The starting design is a nanobody that lies across a strand of its target, the DNA repair protein MmcB-related protein from Alphaproteobacteria, with CDR2 and CDR3 reaching a nearby helix. All structures and outcomes here are computed, and none has been checked by experiment.

Target sequence: MTRGAARLFEDLGCAVVTEFTLANGRRADVAALAADGGISLVEVKSGVPDFRADAKWSEYLDFCDSLYFAVAPTFPLDLLPGAAICGVILADAWEATILRPAPVQRLAAARRRAMTIRIARVAASRLRAFTDPRL

Starting nanobody: QVQLVESGGGLVQAGGSLRLSCAASGFNFSNAILHWYRQAPGKEREWVAAIGAKRGYKHYADSVKGRFTISRDNAKNTVYLQMNSLKPEDTAVYYCNVLAPGTFPRYDEYWGQGTQVTVSS

Co-folded model of the target and the binder:
Amino acid sequence: MTRGAARLFEDLGCAVVTEFTLANGRRADVAALAADGGISLVEVKSGVPDFRADAKWSEYLDFCDSLYFAVAPTFPLDLLPGAAICGVILADAWEATILRPAPVQRLAAARRRAMTIRIARVAASRLRAFTDPRL
Amino acid sequence: QVQLVESGGGLVQAGGSLRLSCAASGFNFSNAILHWYRQAPGKEREWVAAIGAKRGYKHYADSVKGRFTISRDNAKNTVYLQMNSLKPEDTAVYYCNVLAPGTFPRYDEYWGQGTQVTVSS
């Protein structure tokens, strides 16, 4: 599911990092940075137990303009937060499609700047590690 | 002005087939995400199938997987639902749904008026 969600946002013109750690210590499955500086986060939920175990998903809202949950088509959609809070992505192994678009709640300028810098630093570090592995 | 016109519904015997169409205008069809939903009497509207824009990825609810096929013809601005091996529980009003891209990440959502499908046993 994570790869499908990442590809979806790349096809929409975003730069994407996966397994992205936020300043509050939580890890988003996908962070997508649009050309205009828009930030989307995607949380992949493998099933109902996975969703119910995450009591703090609302903390992601402080770090993005739009929040999505990515779920299998079999996931009970009525368990997800409503349309005023998040979007929904249908994903299976390698494929993802937006079922419900997320609302946009613009980040404050300082938080947007911090997130943009953090995304860039993570991406650069991973690129260096991949192209110059020291292990 | 956005217009969505569903057609192809009707009465069919169990085990039969129907092909629904939704003709669209008033937006960039080739960039839109397309869905089919249905609503049976006394039930909430449920998602049936989706087809993406760029990659054309198809997704199906479990209740229809293997029996229904969503497709799109961007030259005709039309989305289709081929429904095979129909069952009485497929009886519903079928709606096309469009997510038309605005300035990313925004989408405008549009609904058709629906077409009735009735499957007799």

Numbering is sequential along each chain, not by an antibody scheme. The binder's His35 hydrogen-bonds to the backbone of target Ile98, and its His59 to target Thr97. Binder Arg55 forms a salt bridge with the helix's Asp11, while binder Phe104 covers a hydrophobic target patch of Phe9, Leu12, Cys14 and Ala34. Each step mutates the parent, the best nanobody so far.

What does G52Q+K58R+F104Y+R106E do across CDR2 and CDR3?

Result: Predicted affinity falls sharply. No reliable pose emerges, so the cause is uncertain. Glutamine may crowd target Thr97, which the glycine grazed, and tyrosine brings a polar hydroxyl to the hydrophobic patch.

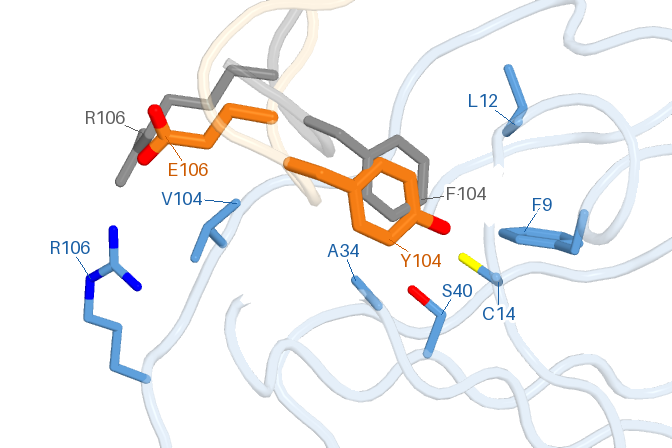
F104Y and R106E near target Phe9, Leu12, Cys14 and Val104, with old side chains gray, new ones orange and target residues blue. Throughout, dashed lines are the polar contacts of just the one model drawn; the description keeps to bonds found in a majority of the models.

How does I51F+G52P+P105Y+Y107L fare in the same loops?

Result: It is expected to reduce affinity. The pose shifts, with binder Tyr105 occupying the hydrophobic patch and Phe104 moving toward target Asp36. Binder Leu107 keeps target Ile98 but misses target Pro101, and binder His59 loses its hydrogen bond. These losses may outweigh the new packing.

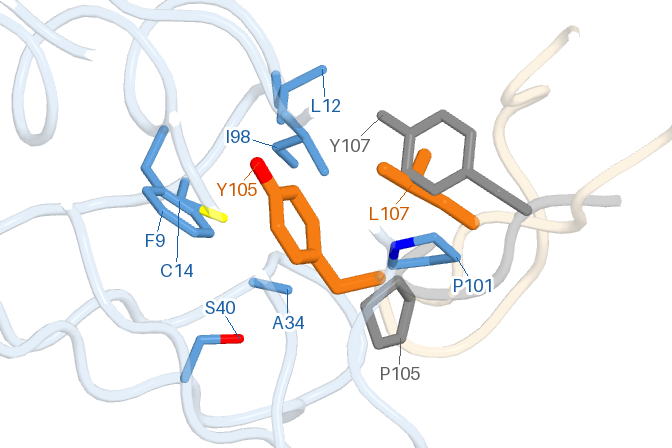
P105Y and Y107L with target Phe9, Leu12, Ile98 and Pro101.

What about G52H+K54Y, both in CDR2?

Result: The pair is predicted to be strongly deleterious. The binder can no longer be placed with confidence. Its Gly52 brushed target Thr97 and its Lys54 lay against target Asp11, so added bulk or the loss of a positive charge beside an acid could be responsible.

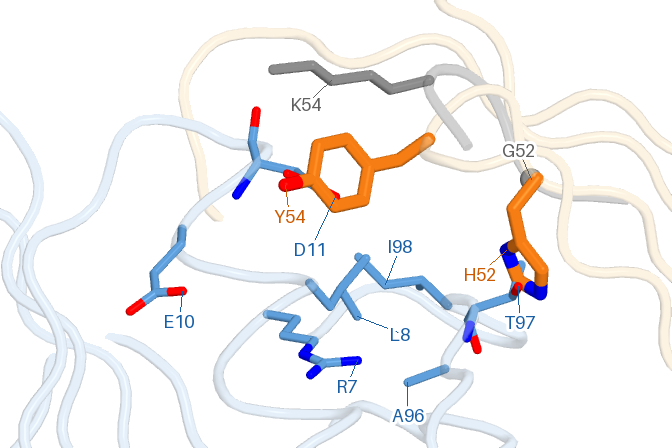
G52H and K54Y laid onto the parent's pose, near target Asp11 and Thr97.

What happens with A50H+F104L?

Result: A large drop in affinity is predicted, with no dependable pose. Histidine may be too big where binder Ala50 skimmed target Thr97, and leucine offers the hydrophobic patch less surface than phenylalanine. The two effects cannot be separated.

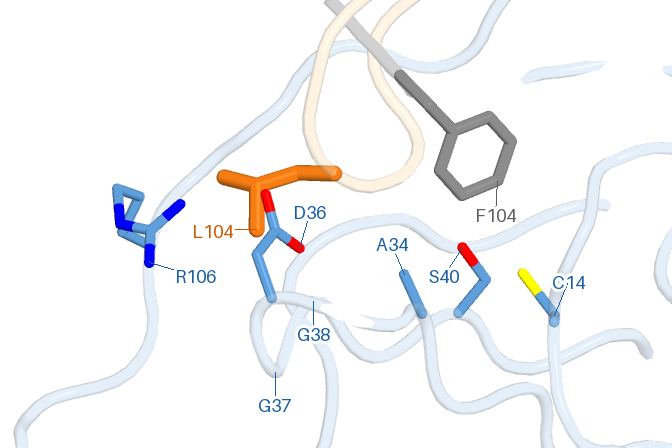
F104L beside target Cys14, Ala34 and Asp36.

How does the parent respond to H59S+F104Y+P105A+Y107A?

Result: Its expected affinity drops steeply, and the binding mode is unresolved. Binder His59 touched target Leu90, Glu95 and Thr97, and binder Tyr107 rested on target Ile98 and Pro101. Removing both rings plausibly strips away too much support.

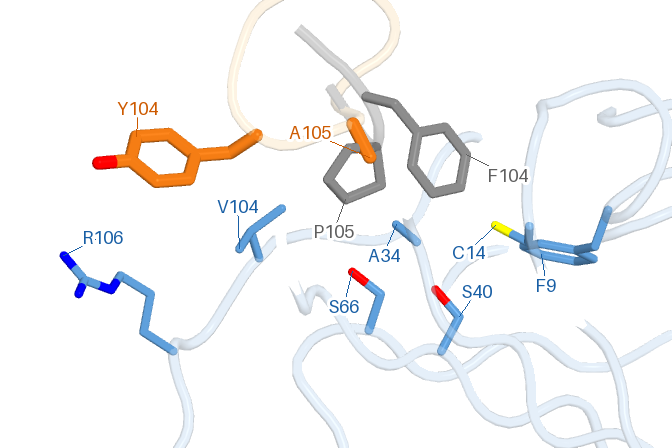
F104Y and P105A overlaid on the parent's pose, with target Phe9, Cys14, Ala34 and Val104.

What does H35L+K58H do in CDR1 and CDR2?

Result: It is expected to reduce affinity greatly, and no convincing complex forms. Binder Lys58 hardly reached target Glu95, so suspicion falls on position 35, where a leucine side chain cannot hydrogen-bond to the target's Ile98 backbone.

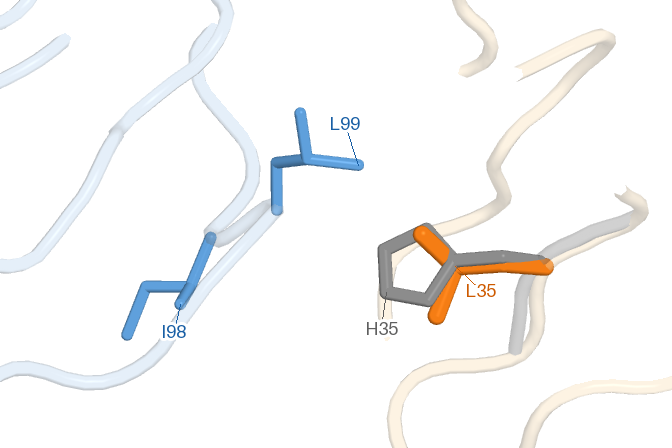
H35L placed on the parent's pose beside target Ile98 and Leu99.

And Y57P+L99V, in CDR2 and CDR3?

Result: Computed affinity falls a long way, leaving the pose uncertain. Proline removes the ring that met target Glu95 and may distort the loop, while valine shortens the side chain that reached target Pro101.

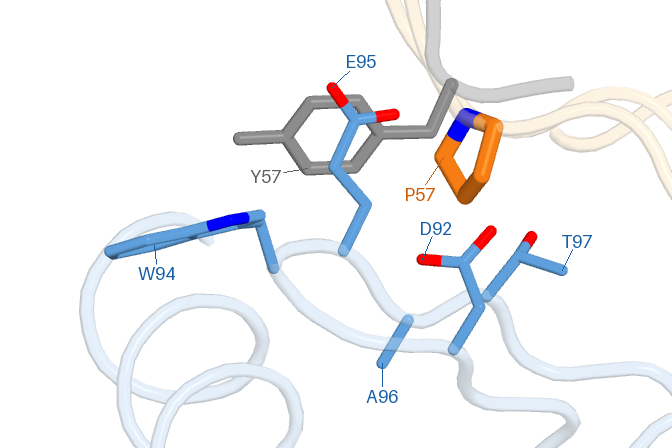
Y57P near target Asp92, Glu95 and Thr97.

What comes of Y57F+P101L in those loops?

Result: This step is predicted to be beneficial, and it becomes the parent. Binder Phe57 meets target Glu95 as the tyrosine did. Binder Leu101 grazes target Leu12 where proline had no lasting contact, and binder Pro105 leaves target Val104. Such modest changes do not clearly explain the gain.

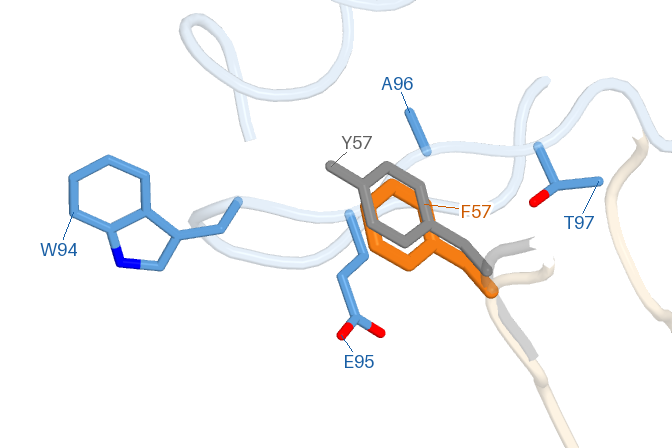
Y57F with target Trp94, Glu95, Ala96 and Thr97.

Where does I51T+Y107L take the design?

Result: Predicted affinity is much lower. Binder Leu107 retains target Ile98 and Pro101, but Thr51 gives up a faint touch on target Thr97. Binder His59 also loses target Glu95 and its hydrogen bond to Thr97, suggesting that CDR2 is less well seated.

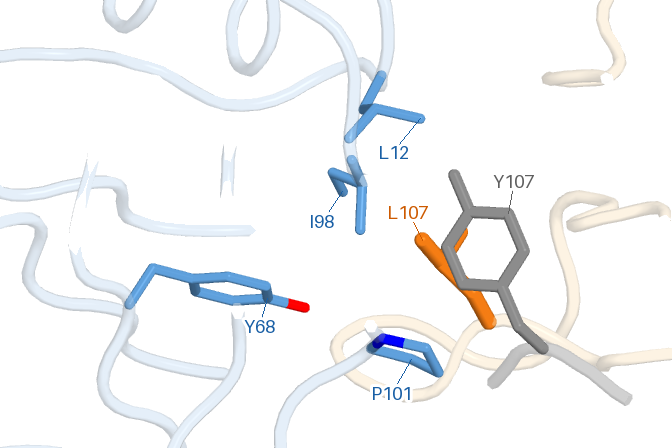
Y107L among target Leu12, Tyr68, Ile98 and Pro101.

What is the effect of F57Y+L99F?

Result: The pair is predicted to be deleterious. The pose moves, with binder Tyr57 hydrogen-bonding to target Asp92 and Phe99 staying on target Pro101. Binder His35 switches its backbone partner from target Ile98 to Leu99, and framework Trp47 loses target Pro73 and Leu90. This slip along the strand may cost more than the new bond returns.

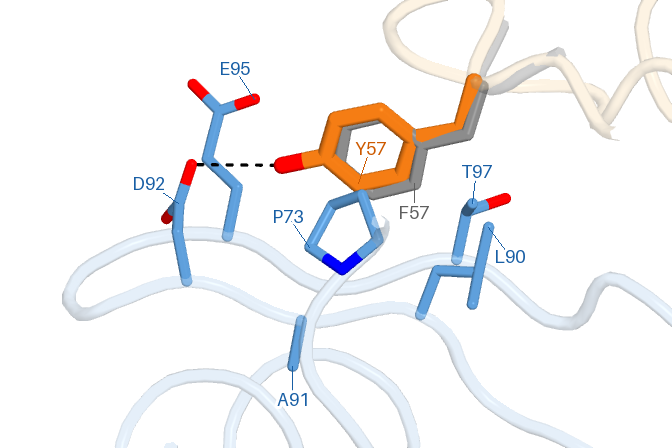
F57Y near target Leu90, Asp92 and Thr97, with the parent laid onto the new pose.

How does H59T+F104L turn out?

Result: It is expected to enhance affinity, and both mutations carry forward. Binder Thr59 keeps only target Leu90, giving up the Thr97 hydrogen bond, and binder Leu104 keeps only target Leu12. Binder Phe57 gains target Asp92, while Arg55 approaches the target's like-charged Arg7. The contacts offer no obvious reason for the improvement, but Leu104 is evidently tolerable here, which casts suspicion on its earlier partner, A50H.

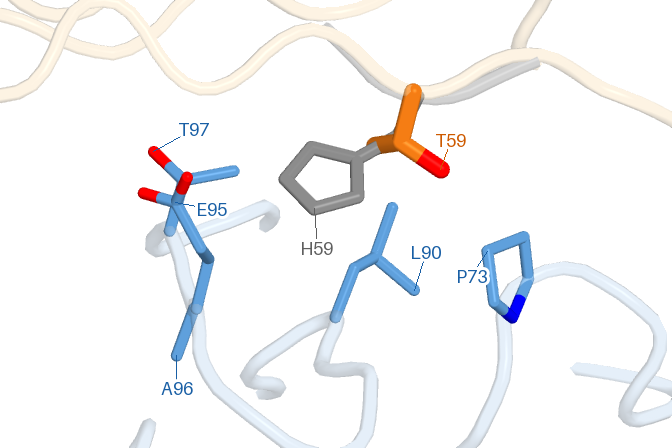
H59T beside target Leu90, Glu95 and Thr97.

What follows from A53L+F57Y in CDR2?

Result: Modelled affinity falls sharply. Binder Leu53 reaches target Leu12, where alanine had no steady partner, and Tyr57 keeps the phenylalanine's contacts. Elsewhere, binder Arg55 gains a salt bridge to target Glu95, while binder Trp47 and Pro105 lose target Pro73 and Leu12, respectively. This mixed exchange leaves the size of the drop unexplained.

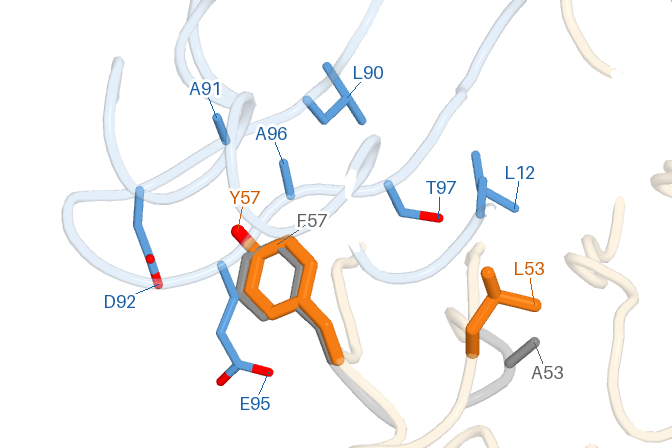
F57Y and A53L with target Leu12, Asp92, Glu95 and Thr97.

What does H35D+G52A bring?

Result: It is predicted to be highly deleterious, with no trustworthy pose. A charged aspartate cannot donate a hydrogen bond to the target's Ile98 backbone as histidine can, and even a methyl group may be awkward where binder Gly52 approached target Thr97.

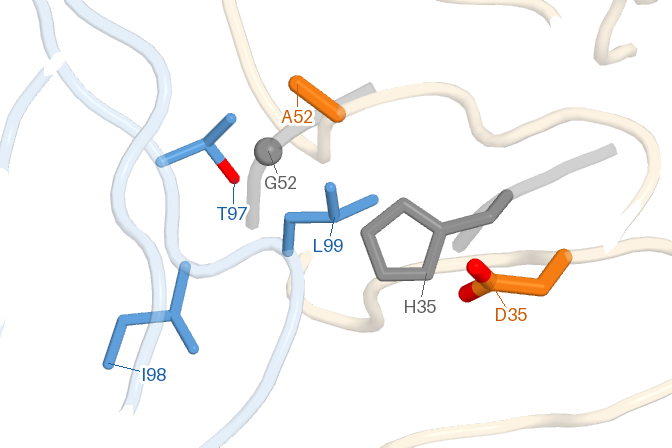
H35D and G52A along target Thr97, Ile98 and Leu99.

How about A53L+G56H+P105L+Y107F, spanning CDR2 and CDR3?

Result: Predicted affinity rises, making this the new parent. Binder Leu105 leaves target Leu12, keeps Cys14 and Ala34, and extends to Gly38, Ile39 and Ser40. Its neighbor Leu104 also leaves Leu12 and forms a backbone hydrogen bond to target Asp36, although binder Arg106 loses its salt bridge there.

Binder Phe107 holds target Leu12 and Ile98 without a hydroxyl, Leu53 meets target Asp11 and Leu12, and His56 makes no stable contact. Since A53L also appeared in a losing step, a better hydrophobic fit in CDR3 is a plausible explanation, though no mutation is isolated.

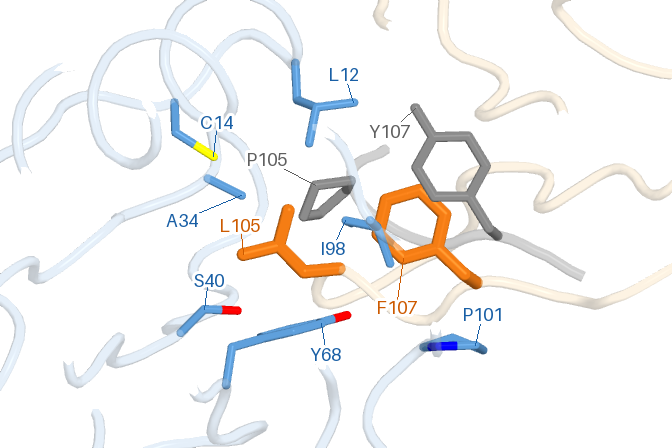
P105L and Y107F with target Leu12, Cys14, Ala34, Ser40 and Ile98.

What does F57Y+R106E do to this parent?

Result: It is expected to reduce affinity. Binder Phe57 spanned target Leu90, Asp92, Glu95, Ala96 and Thr97, whereas tyrosine retains only Glu95. Binder Glu106 still touches target Val104, so the lost packing, the reversed charge or both may be responsible.

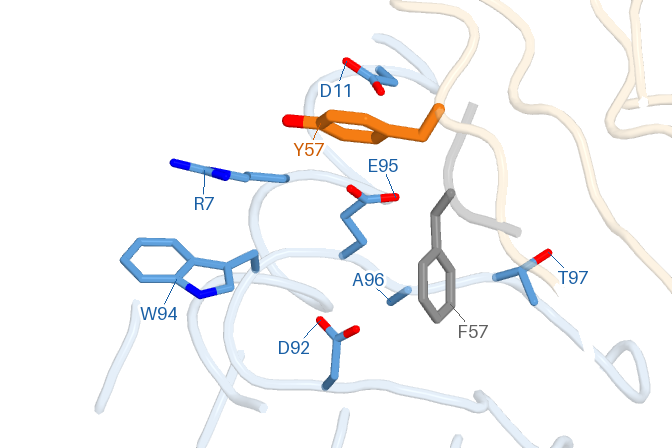
F57Y near target Asp92, Glu95, Ala96 and Thr97.

How does H35W+R106I compare?

Result: Expected affinity is far lower. Binder Trp35 preserves the hydrogen bond to target Ile98 and adds contact with Thr97, and binder Ile106 stays on target Val104. Binder Phe57 loses target Asp92, but that seems too little to explain the fall. The larger ring or the missing charge may matter.

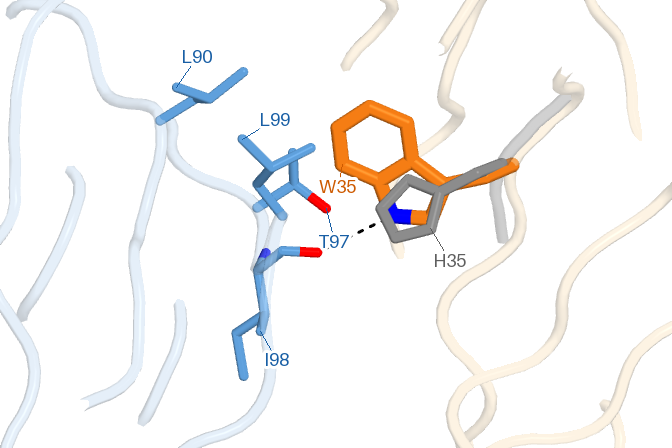
H35W against target Leu90, Thr97, Ile98 and Leu99.

What happens with L53R+F57Y in CDR2?

Result: The pair is predicted to be beneficial and is kept. Binder Arg53 lies against target Asp11 and Leu12 as leucine did, but adds hydrogen bonds to both backbones. Binder Tyr57 moves over to target Arg7, Leu8 and Asp11, hydrogen-bonding to the backbones of target Gly4, Leu8 and Ala96. Binder His35 gains a bond to target Thr97.

F57Y accompanied losses in earlier steps, so its value probably depends on its neighbors. Here it finds backbone partners on both the helix and the strand.

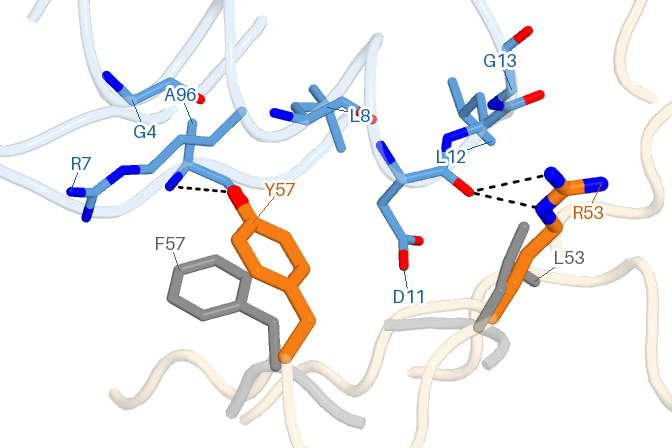
F57Y and L53R with target Gly4, Leu8, Asp11, Leu12 and Ala96, the parent laid onto the new pose.

That step gives the best design overall, with a confidently modelled interface and predicted affinity far above the start. It carries A53R+G56H+H59T+P101L+F104L+P105L+Y107F, with position 57 back to tyrosine.

Final nanobody: QVQLVESGGGLVQAGGSLRLSCAASGFNFSNAILHWYRQAPGKEREWVAAIGRKRHYKTYADSVKGRFTISRDNAKNTVYLQMNSLKPEDTAVYYCNVLALGTLLRFDEYWGQGTQVTVSS

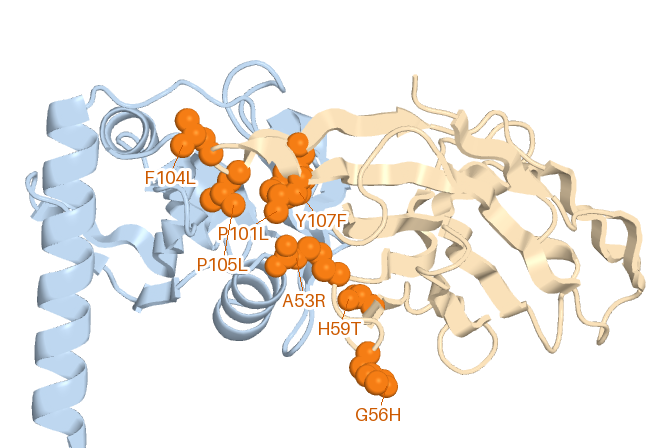
The final complex, with the target pale blue, the binder pale orange and side chains that differ from the start as orange spheres.

The predictions favor a binder that hydrogen-bonds to this target's backbone and covers the hydrophobic surface nearby. Along the strand, binder His35 and Tyr37 bond to target Ile98 and Leu99, supported by packing from framework Trp47. At the helix, the favored combination is binder Arg53 with Tyr57, side chains that can both pack and donate hydrogen bonds. In CDR3, nonpolar residues are favored: Leu104 beside target Gly38, Leu105 on target Cys14 and Ala34, and Leu99 and Phe107 on target Ile98 and Pro101.

The predictions also favor keeping binder Ala50 and Gly52 small, and avoiding replacement of binder His35, Ile51, Leu99 or Arg106. Every step that altered one of these lowered predicted affinity, although always alongside other mutations, so each is a caution rather than a proven requirement.